# Shaping an antibody interface against the DivIB POTRA domain

The target was the POTRA domain of DivIB, a cell division protein from Streptococcus pyogenes serotype M2. Its binding site combined a largely hydrophobic helix with a neighboring strand and loop bearing aromatic side chains.

Target sequence: SKKKEFSVRGNHQTNLDELIKASKVKASDYWLTLLISPGQYERPILRTIPWVKSVHLSYHFPNHFLFNVIEF

The binder was an antibody Fv, made of the variable domains of a heavy chain (HC) and a light chain (LC).

Starting sequences: VH: QVQLQQSGPRLVRPSQTLSLTCAISGDSVSDGAKLWSWIRQSPSRGLEWLGRTVSIPFIPNKYAVSVESRITVNPDTSRNQFTLQLNSVTPEDTALYYCARIDFGDTPTTAFDYWGQGTLVTVSS VL: QSALTQPASVSGSPGQSITISCTGTSSDVEEYFFIHWYQQHPDKAPKVLLYEVSNRASGVSSRFSGSKSGNTASLTISGLQAEDQADYHCQSADSGFISVFGGGTKLTVL

Folding the sequences together gives this model.
Amino acid sequence: SKKKEFSVRGNHQTNLDELIKASKVKASDYWLTLLISPGQYERPILRTIPWVKSVHLSYHFPNHFLFNVIEF
Amino acid sequence: QVQLQQSGPRLVRPSQTLSLTCAISGDSVSDGAKLWSWIRQSPSRGLEWLGRTVSIPFIPNKYAVSVESRITVNPDTSRNQFTLQLNSVTPEDTALYYCARIDFGDTPTTAFDYWGQGTLVTVSS
Amino acid sequence: QSALTQPASVSGSPGQSITISCTGTSSDVEEYFFIHWYQQHPDKAPKVLLYEVSNRASGVSSRFSGSKSGNTASLTISGLQAEDQADYHCQSADSGFISVFGGGTKLTVL
């Protein structure tokens, strides 16, 4: 079905669950929204988690999303 | 079961607006997992992607740079269709025009899985 | 702006195998989930053959296969048949769903 799978790379202090929560992503969101408008999920992370310097949400076929994180 | 049925005039004079419609059956133009695109084909240019619309709030349409100043793609939920408007046409816009769907849902992909039948539009005086 | 290069024409005899190439930049081809192939018979709309480099669309014969190496994706048709005579197009798209097509390849079955 439409289950989204997430992972994280580049983190040291931040874990995946914190990123998912901070991103405001919802189970009901379309995969297309995550792919085409990743900024709406990235910006809340930057506002919520101060040791995250940058974050990029990228799509990997068929249903995987990766948070690429750079911490201070 | 999904069908894309095109309509619109086949002859347009230079400087006028080319308008085409793609009617959808077996799916919804407002489905947030779908993208709806226009593509054209000519002997000199081959297949050329023109633009797409998506039914996700605050997501703008995207258009090919070559036509971006002249093109509009509009969904119409009430009629379950989407349209192409291409302003200020020249003979170089003569082409076979297709509408097409991307389904980024259960089997997400960026391939065009359903195409309209094609509309040959001639731009000539 | 990315461009996809295909040979203008390819020919083969029935029963032979042929390969059609599609070459682009690393961002177009190395992101393999964005490379797709279409078959187009005269007076018909294109039909998706392969998506994501090598996955066959529903109903597509196993005679059609795909691969990539470096910046080049390849469509291979084995056991060539008269019905395979058509135009073949490759396509790539970025994460914003901006698409680009190759120039197309006319396959002639001798």

Residues are numbered sequentially along each chain, not by an antibody convention, and those without an HC or LC label belong to the target. Nothing was measured in a laboratory: every structure and outcome was a computed prediction.

In the starting model, HC L35, HC V54, HC I56, HC I59 and LC F97 gathered around the helix and its end, between L32 and S37. HC F104 bridged the helix and Y59 on the strand, while LC E52 met the loop at F61. Each trial edited the parent, meaning the best design up to that point.

## The helix and its neighboring strand

Trial 1 combined HC A33S with LC S95Y, and the prediction was that binding strengthened. The small LC S95 had only grazed L35 and I36, whereas tyrosine packed against L35 and Y59, spanning helix and strand. LC F34 also gained contact with Y59, and LC Y51 with F61. Meanwhile, HC S33 held Y30 more loosely than alanine had, and HC V54 and HC I59 lost packing. The added aromatic surface was the likelier source of the gain, although the edits were not separated. Both were carried forward.

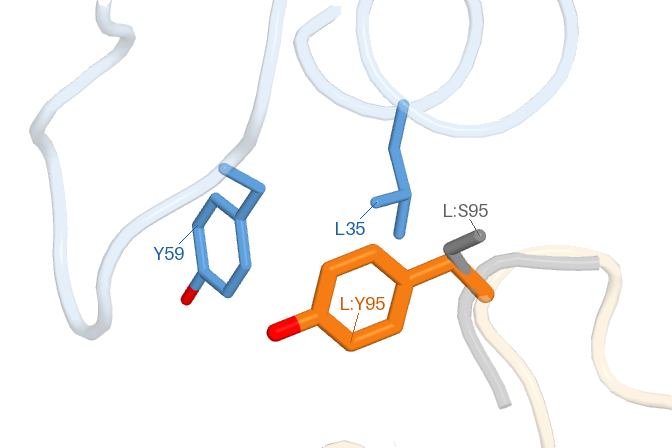
LC S95Y is shown beside target L35 and Y59, with the old side chain in gray, the new one in orange and target residues in blue. Throughout, dashed lines are the polar contacts of just the one model drawn; the discussion ignores those that don't recur across predictions.

Trial 2 placed HC D31L and HC G105F in the binder, weakening its predicted binding. HC L31 lost the aspartate's faint contact with Y30, while HC F105 settled against Y30 where glycine had only brushed W31. Other residues also closed on Y30, but HC I56 left T33 and LC Y95 left L35. Covering Y30 may have come at the expense of the fit along the helix. The parent was retained.

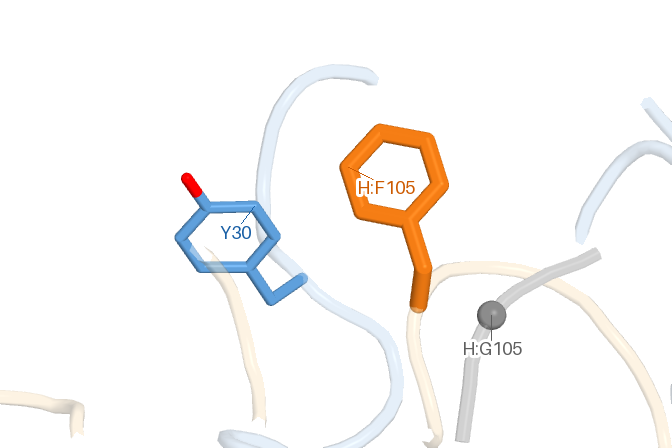
HC G105F is shown with target Y30.

What HC R52M and HC P108L did in trial 3 was reduce predicted binding. Methionine, like arginine, scarcely reached I36. Proline had lain lightly against Y59, F61 and P62; leucine packed against K2, W31 and P62 and made a backbone hydrogen bond to Y59. However, HC I56 lost its hold on L32 and T33. Proline restricts backbone shape, so its removal may have altered how the binder sat on the helix. Neither edit was kept.

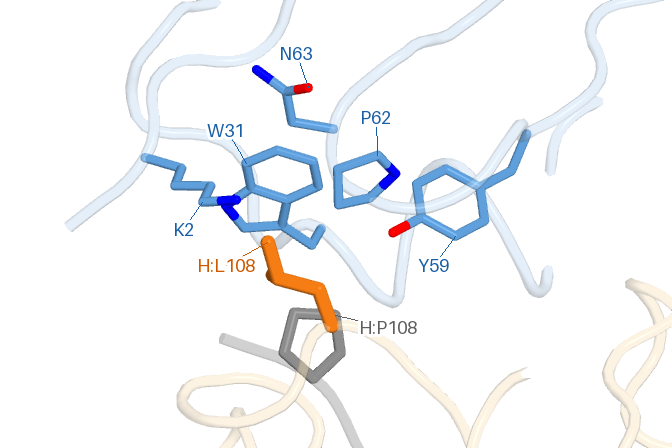
HC P108L is shown among target K2, W31, Y59 and P62.

## The helical face around L32

When HC I56L, LC F33Y and LC F97M were applied in trial 4, modelled binding strengthened. HC L56 kept isoleucine's contacts with L32 and T33 and added Y30, perhaps because leucine branches farther from the backbone. HC V54 regained L32, and HC I59 regained I36 and S37. LC M97 retained L35 but gave up the phenylalanine's contact with L32, while LC position 33 made no stable contact before or after. The helix seemed better seated against the second HC binding loop, and all three edits entered the parent.

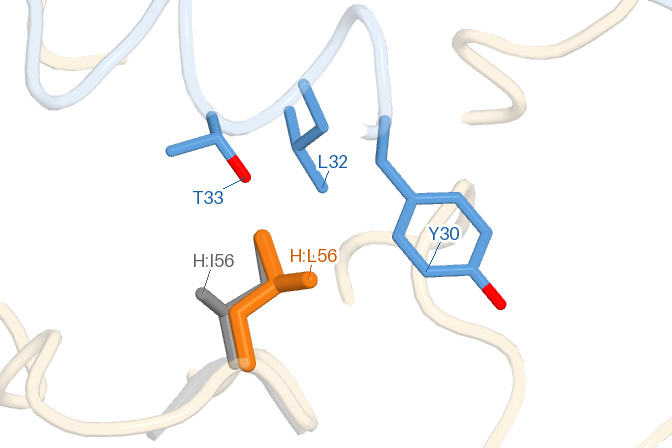
HC I56L is shown with target Y30, L32 and T33.

In trial 5, the form carrying HC L35I and HC T107L was predicted to perform better than the parent. HC position 35 packed against L32 with either side chain, and HC position 107 had no lasting target contact with either. The contacts therefore did not explain the gain. Both edits were carried forward.

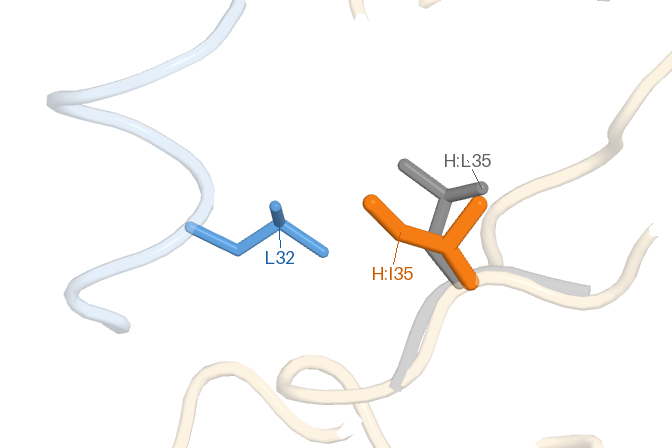
HC L35I is shown beside target L32.

Trial 6 introduced HC G32W and HC F104V, and the expectation from the model was weaker binding. Tryptophan packed against Y30, which glycine had only skimmed. Valine preserved the contacts of HC F104 with W31, L32 and L35 but fell short of Y59. New backbone hydrogen bonds to W31 appeared, while HC V54 and HC I59 lost I36. Breaking the bridge from helix to strand was a plausible cost, though the tryptophan could also have contributed. The parent stood.

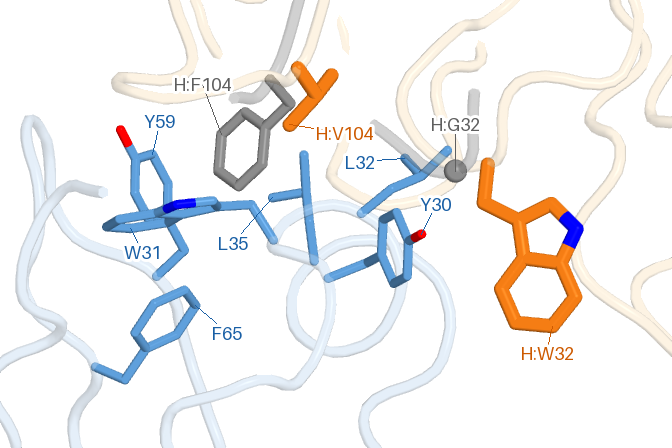
HC F104V and HC G32W are shown with target Y30, W31, L32, L35, Y59 and F65.

## The aromatic patch at Y59 and F61

Trial 7 put HC F104L and LC Y95R in the binder, greatly weakening predicted binding. In the parent, both rings touched Y59; LC Y95 also packed against S58 and hydrogen-bonded to the Y59 backbone. The variant could not be placed reliably on the target, so its contacts were unknown. Losing both rings and bringing a charge to a largely nonpolar patch offered a reasonable explanation. The edits were discarded.

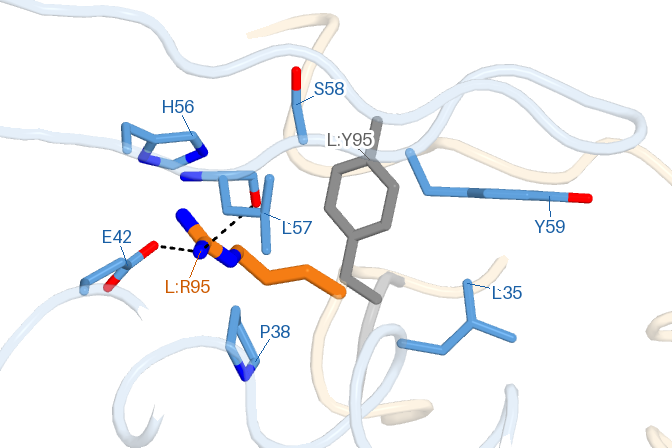
LC Y95R is shown near target L35, L57, S58 and Y59.

The effect of HC L107F and LC N55W in trial 8 was to leave predicted binding about where it was. HC F107 reached F61, whereas leucine had made no stable contact, and LC W55 packed against F61 as asparagine had. Elsewhere, HC P108 gained Y59, but HC V54 lost I36 and LC F34 lost L35. Extra aromatic surface around F61 brought no evident net benefit, and the parent was kept.

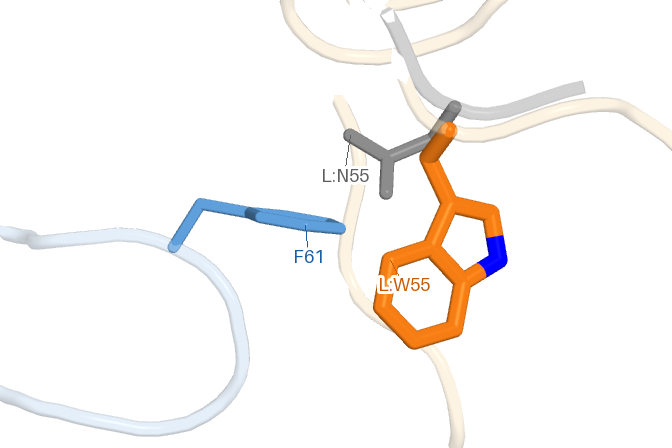
LC N55W is shown beside target F61.

When HC F104L, LC Y95R and LC M97F were applied in trial 9, computed binding fell sharply. Again, no trustworthy bound arrangement emerged. This variant differed from that of trial 7 only by restoring phenylalanine at LC position 97, where the parent's methionine touched L35. A ring there evidently could not make up for the other two edits, and none was adopted.

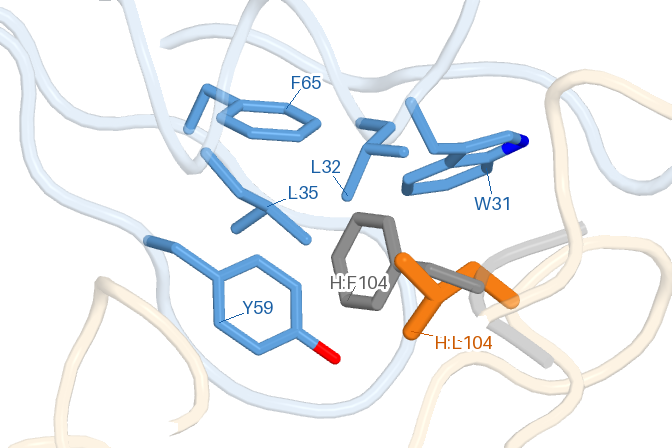
HC F104L is shown among target W31, L32, L35, Y59 and F65.

## The rim and center of the site

In trial 10, the form with HC I59Q, LC Y51I and LC N55Y performed on a par with the parent in the prediction. Glutamine kept the contact with I36 and replaced packing against S37 with a hydrogen bond, suiting that residue's hydroxyl. Both new LC side chains still met F61. HC F104 gained F65, while LC Y95 lost its hydrogen bond. These rim positions appeared tolerant, although opposing effects could have cancelled. The parent remained.

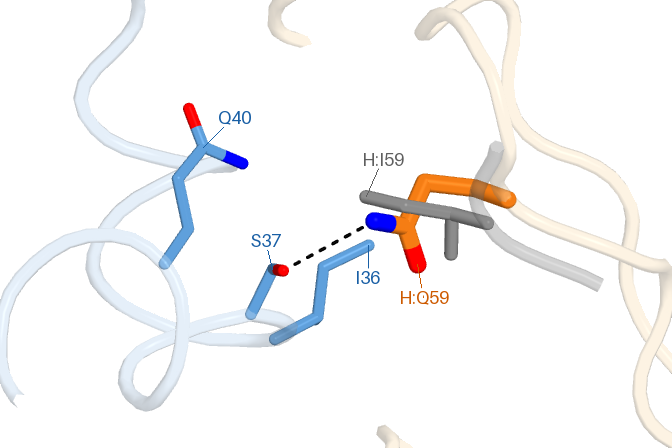
HC I59Q is shown with target I36, S37 and Q40.

Trial 11 paired HC G32D with LC Y95S, and the forecast was weaker binding. Aspartate made closer contact with Y30 than glycine had. Serine lost the tyrosine's packing and hydrogen bond on the strand, leaving only glancing contacts with L35, I36, P38 and L57. Read alongside trial 1, this supported a role for LC Y95, although losing the flexible HC G32 might also have mattered. Neither edit was retained.

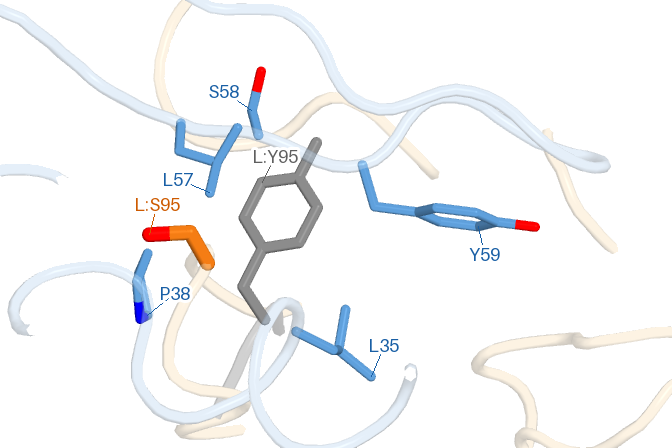
LC Y95S is shown with target L35, P38, L57, S58 and Y59.

Trial 12 brought HC I35L and LC N55K into the binder, with a large loss of predicted binding. Leucine kept L32 and added I36, but HC V54 lost both and HC I59 lost I36. Lysine made only slight contact with F61, where asparagine had packed. Disturbed helix packing, a charge beside F61, or both could have been responsible. The parent was unchanged.

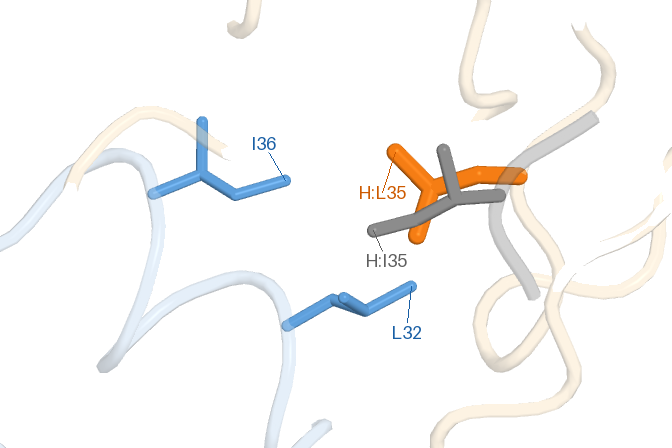
HC I35L is shown beside target L32 and I36.

What HC L56S and HC P108D did in trial 13 was cut predicted binding severely. Aspartate went beyond proline's light contacts, forming a salt bridge with K2, a backbone hydrogen bond to Y59 and packing against P62. Serine, however, gave up leucine's coverage of Y30, L32 and T33 for a faint touch on T33. The new polar interactions apparently could not repay the loss of hydrophobic surface, proline's rigidity, or both. The edits were set aside.

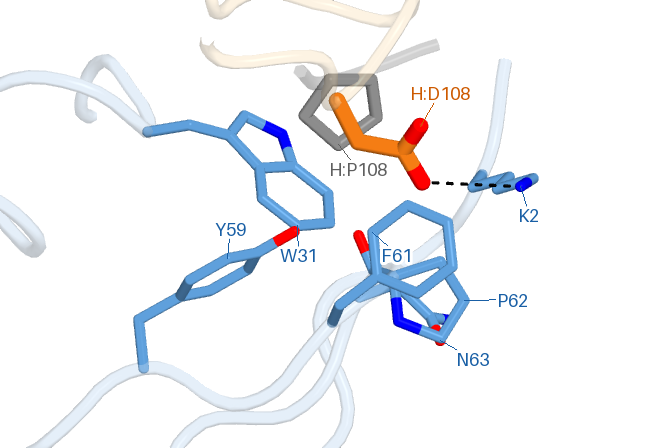
HC P108D is shown among target K2, W31, Y59, F61 and P62.

When HC R52W and LC F34Y were applied in trial 14, modelled binding weakened. Tryptophan engaged I36 no more than arginine had. LC Y34 kept the phenylalanine's packing against L35 and Y59 and added a hydrogen bond to the Y59 backbone, but LC Y95 lost its own bond to that backbone, and HC L56 left T33. The two tyrosines may have competed for one partner. The parent was kept.

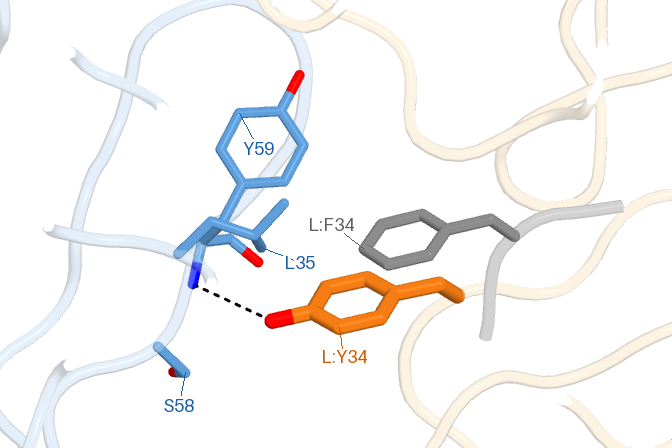
LC F34Y is shown with target L35, S58 and Y59.

## The interface as a whole

The best design came from trial 5 and was predicted to bind far better than the start, with moderate confidence in its modelled interface. It carried HC A33S, HC L35I, HC I56L, HC T107L, LC F33Y, LC S95Y and LC F97M.

Final sequences: VH: QVQLQQSGPRLVRPSQTLSLTCAISGDSVSDGSKIWSWIRQSPSRGLEWLGRTVSLPFIPNKYAVSVESRITVNPDTSRNQFTLQLNSVTPEDTALYYCARIDFGDLPTTAFDYWGQGTLVTVSS VL: QSALTQPASVSGSPGQSITISCTGTSSDVEEYYFIHWYQQHPDKAPKVLLYEVSNRASGVSSRFSGSKSGNTASLTISGLQAEDQADYHCQSADYGMISVFGGGTKLTVL

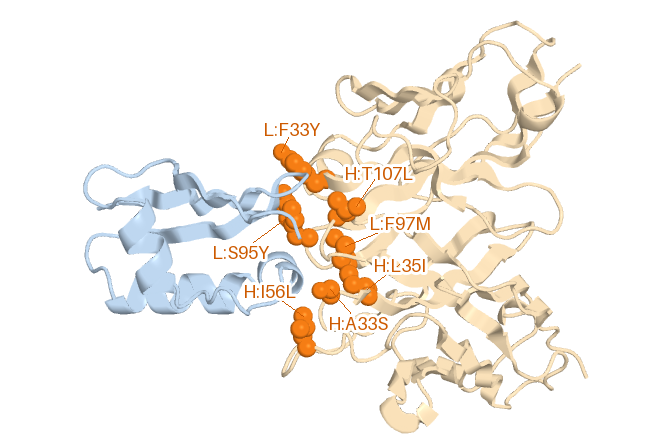
The final complex is shown with the target in pale blue, the binder in pale orange and side chains that differ from the start as orange spheres.

Because edits came in groups, the preferences at single positions remained inferences. The predictions favored aliphatic side chains along the helix: HC I35, HC V54 and HC L56 around L32, and LC M97 against L35. They also favored aromatic rings around Y59, with HC F104 and LC F34 bridging helix and strand, and LC Y95 hydrogen-bonding to the strand backbone. The rim at S37 and F61 accepted several uncharged side chains.

The predictions disfavored designs that shrank HC F104 or HC L56, replaced LC Y95, HC G32 or HC P108, put lysine beside F61, or added a hydroxyl to LC F34. Extra contacts at Y30 or K2 did not pay when packing along the helix was lost.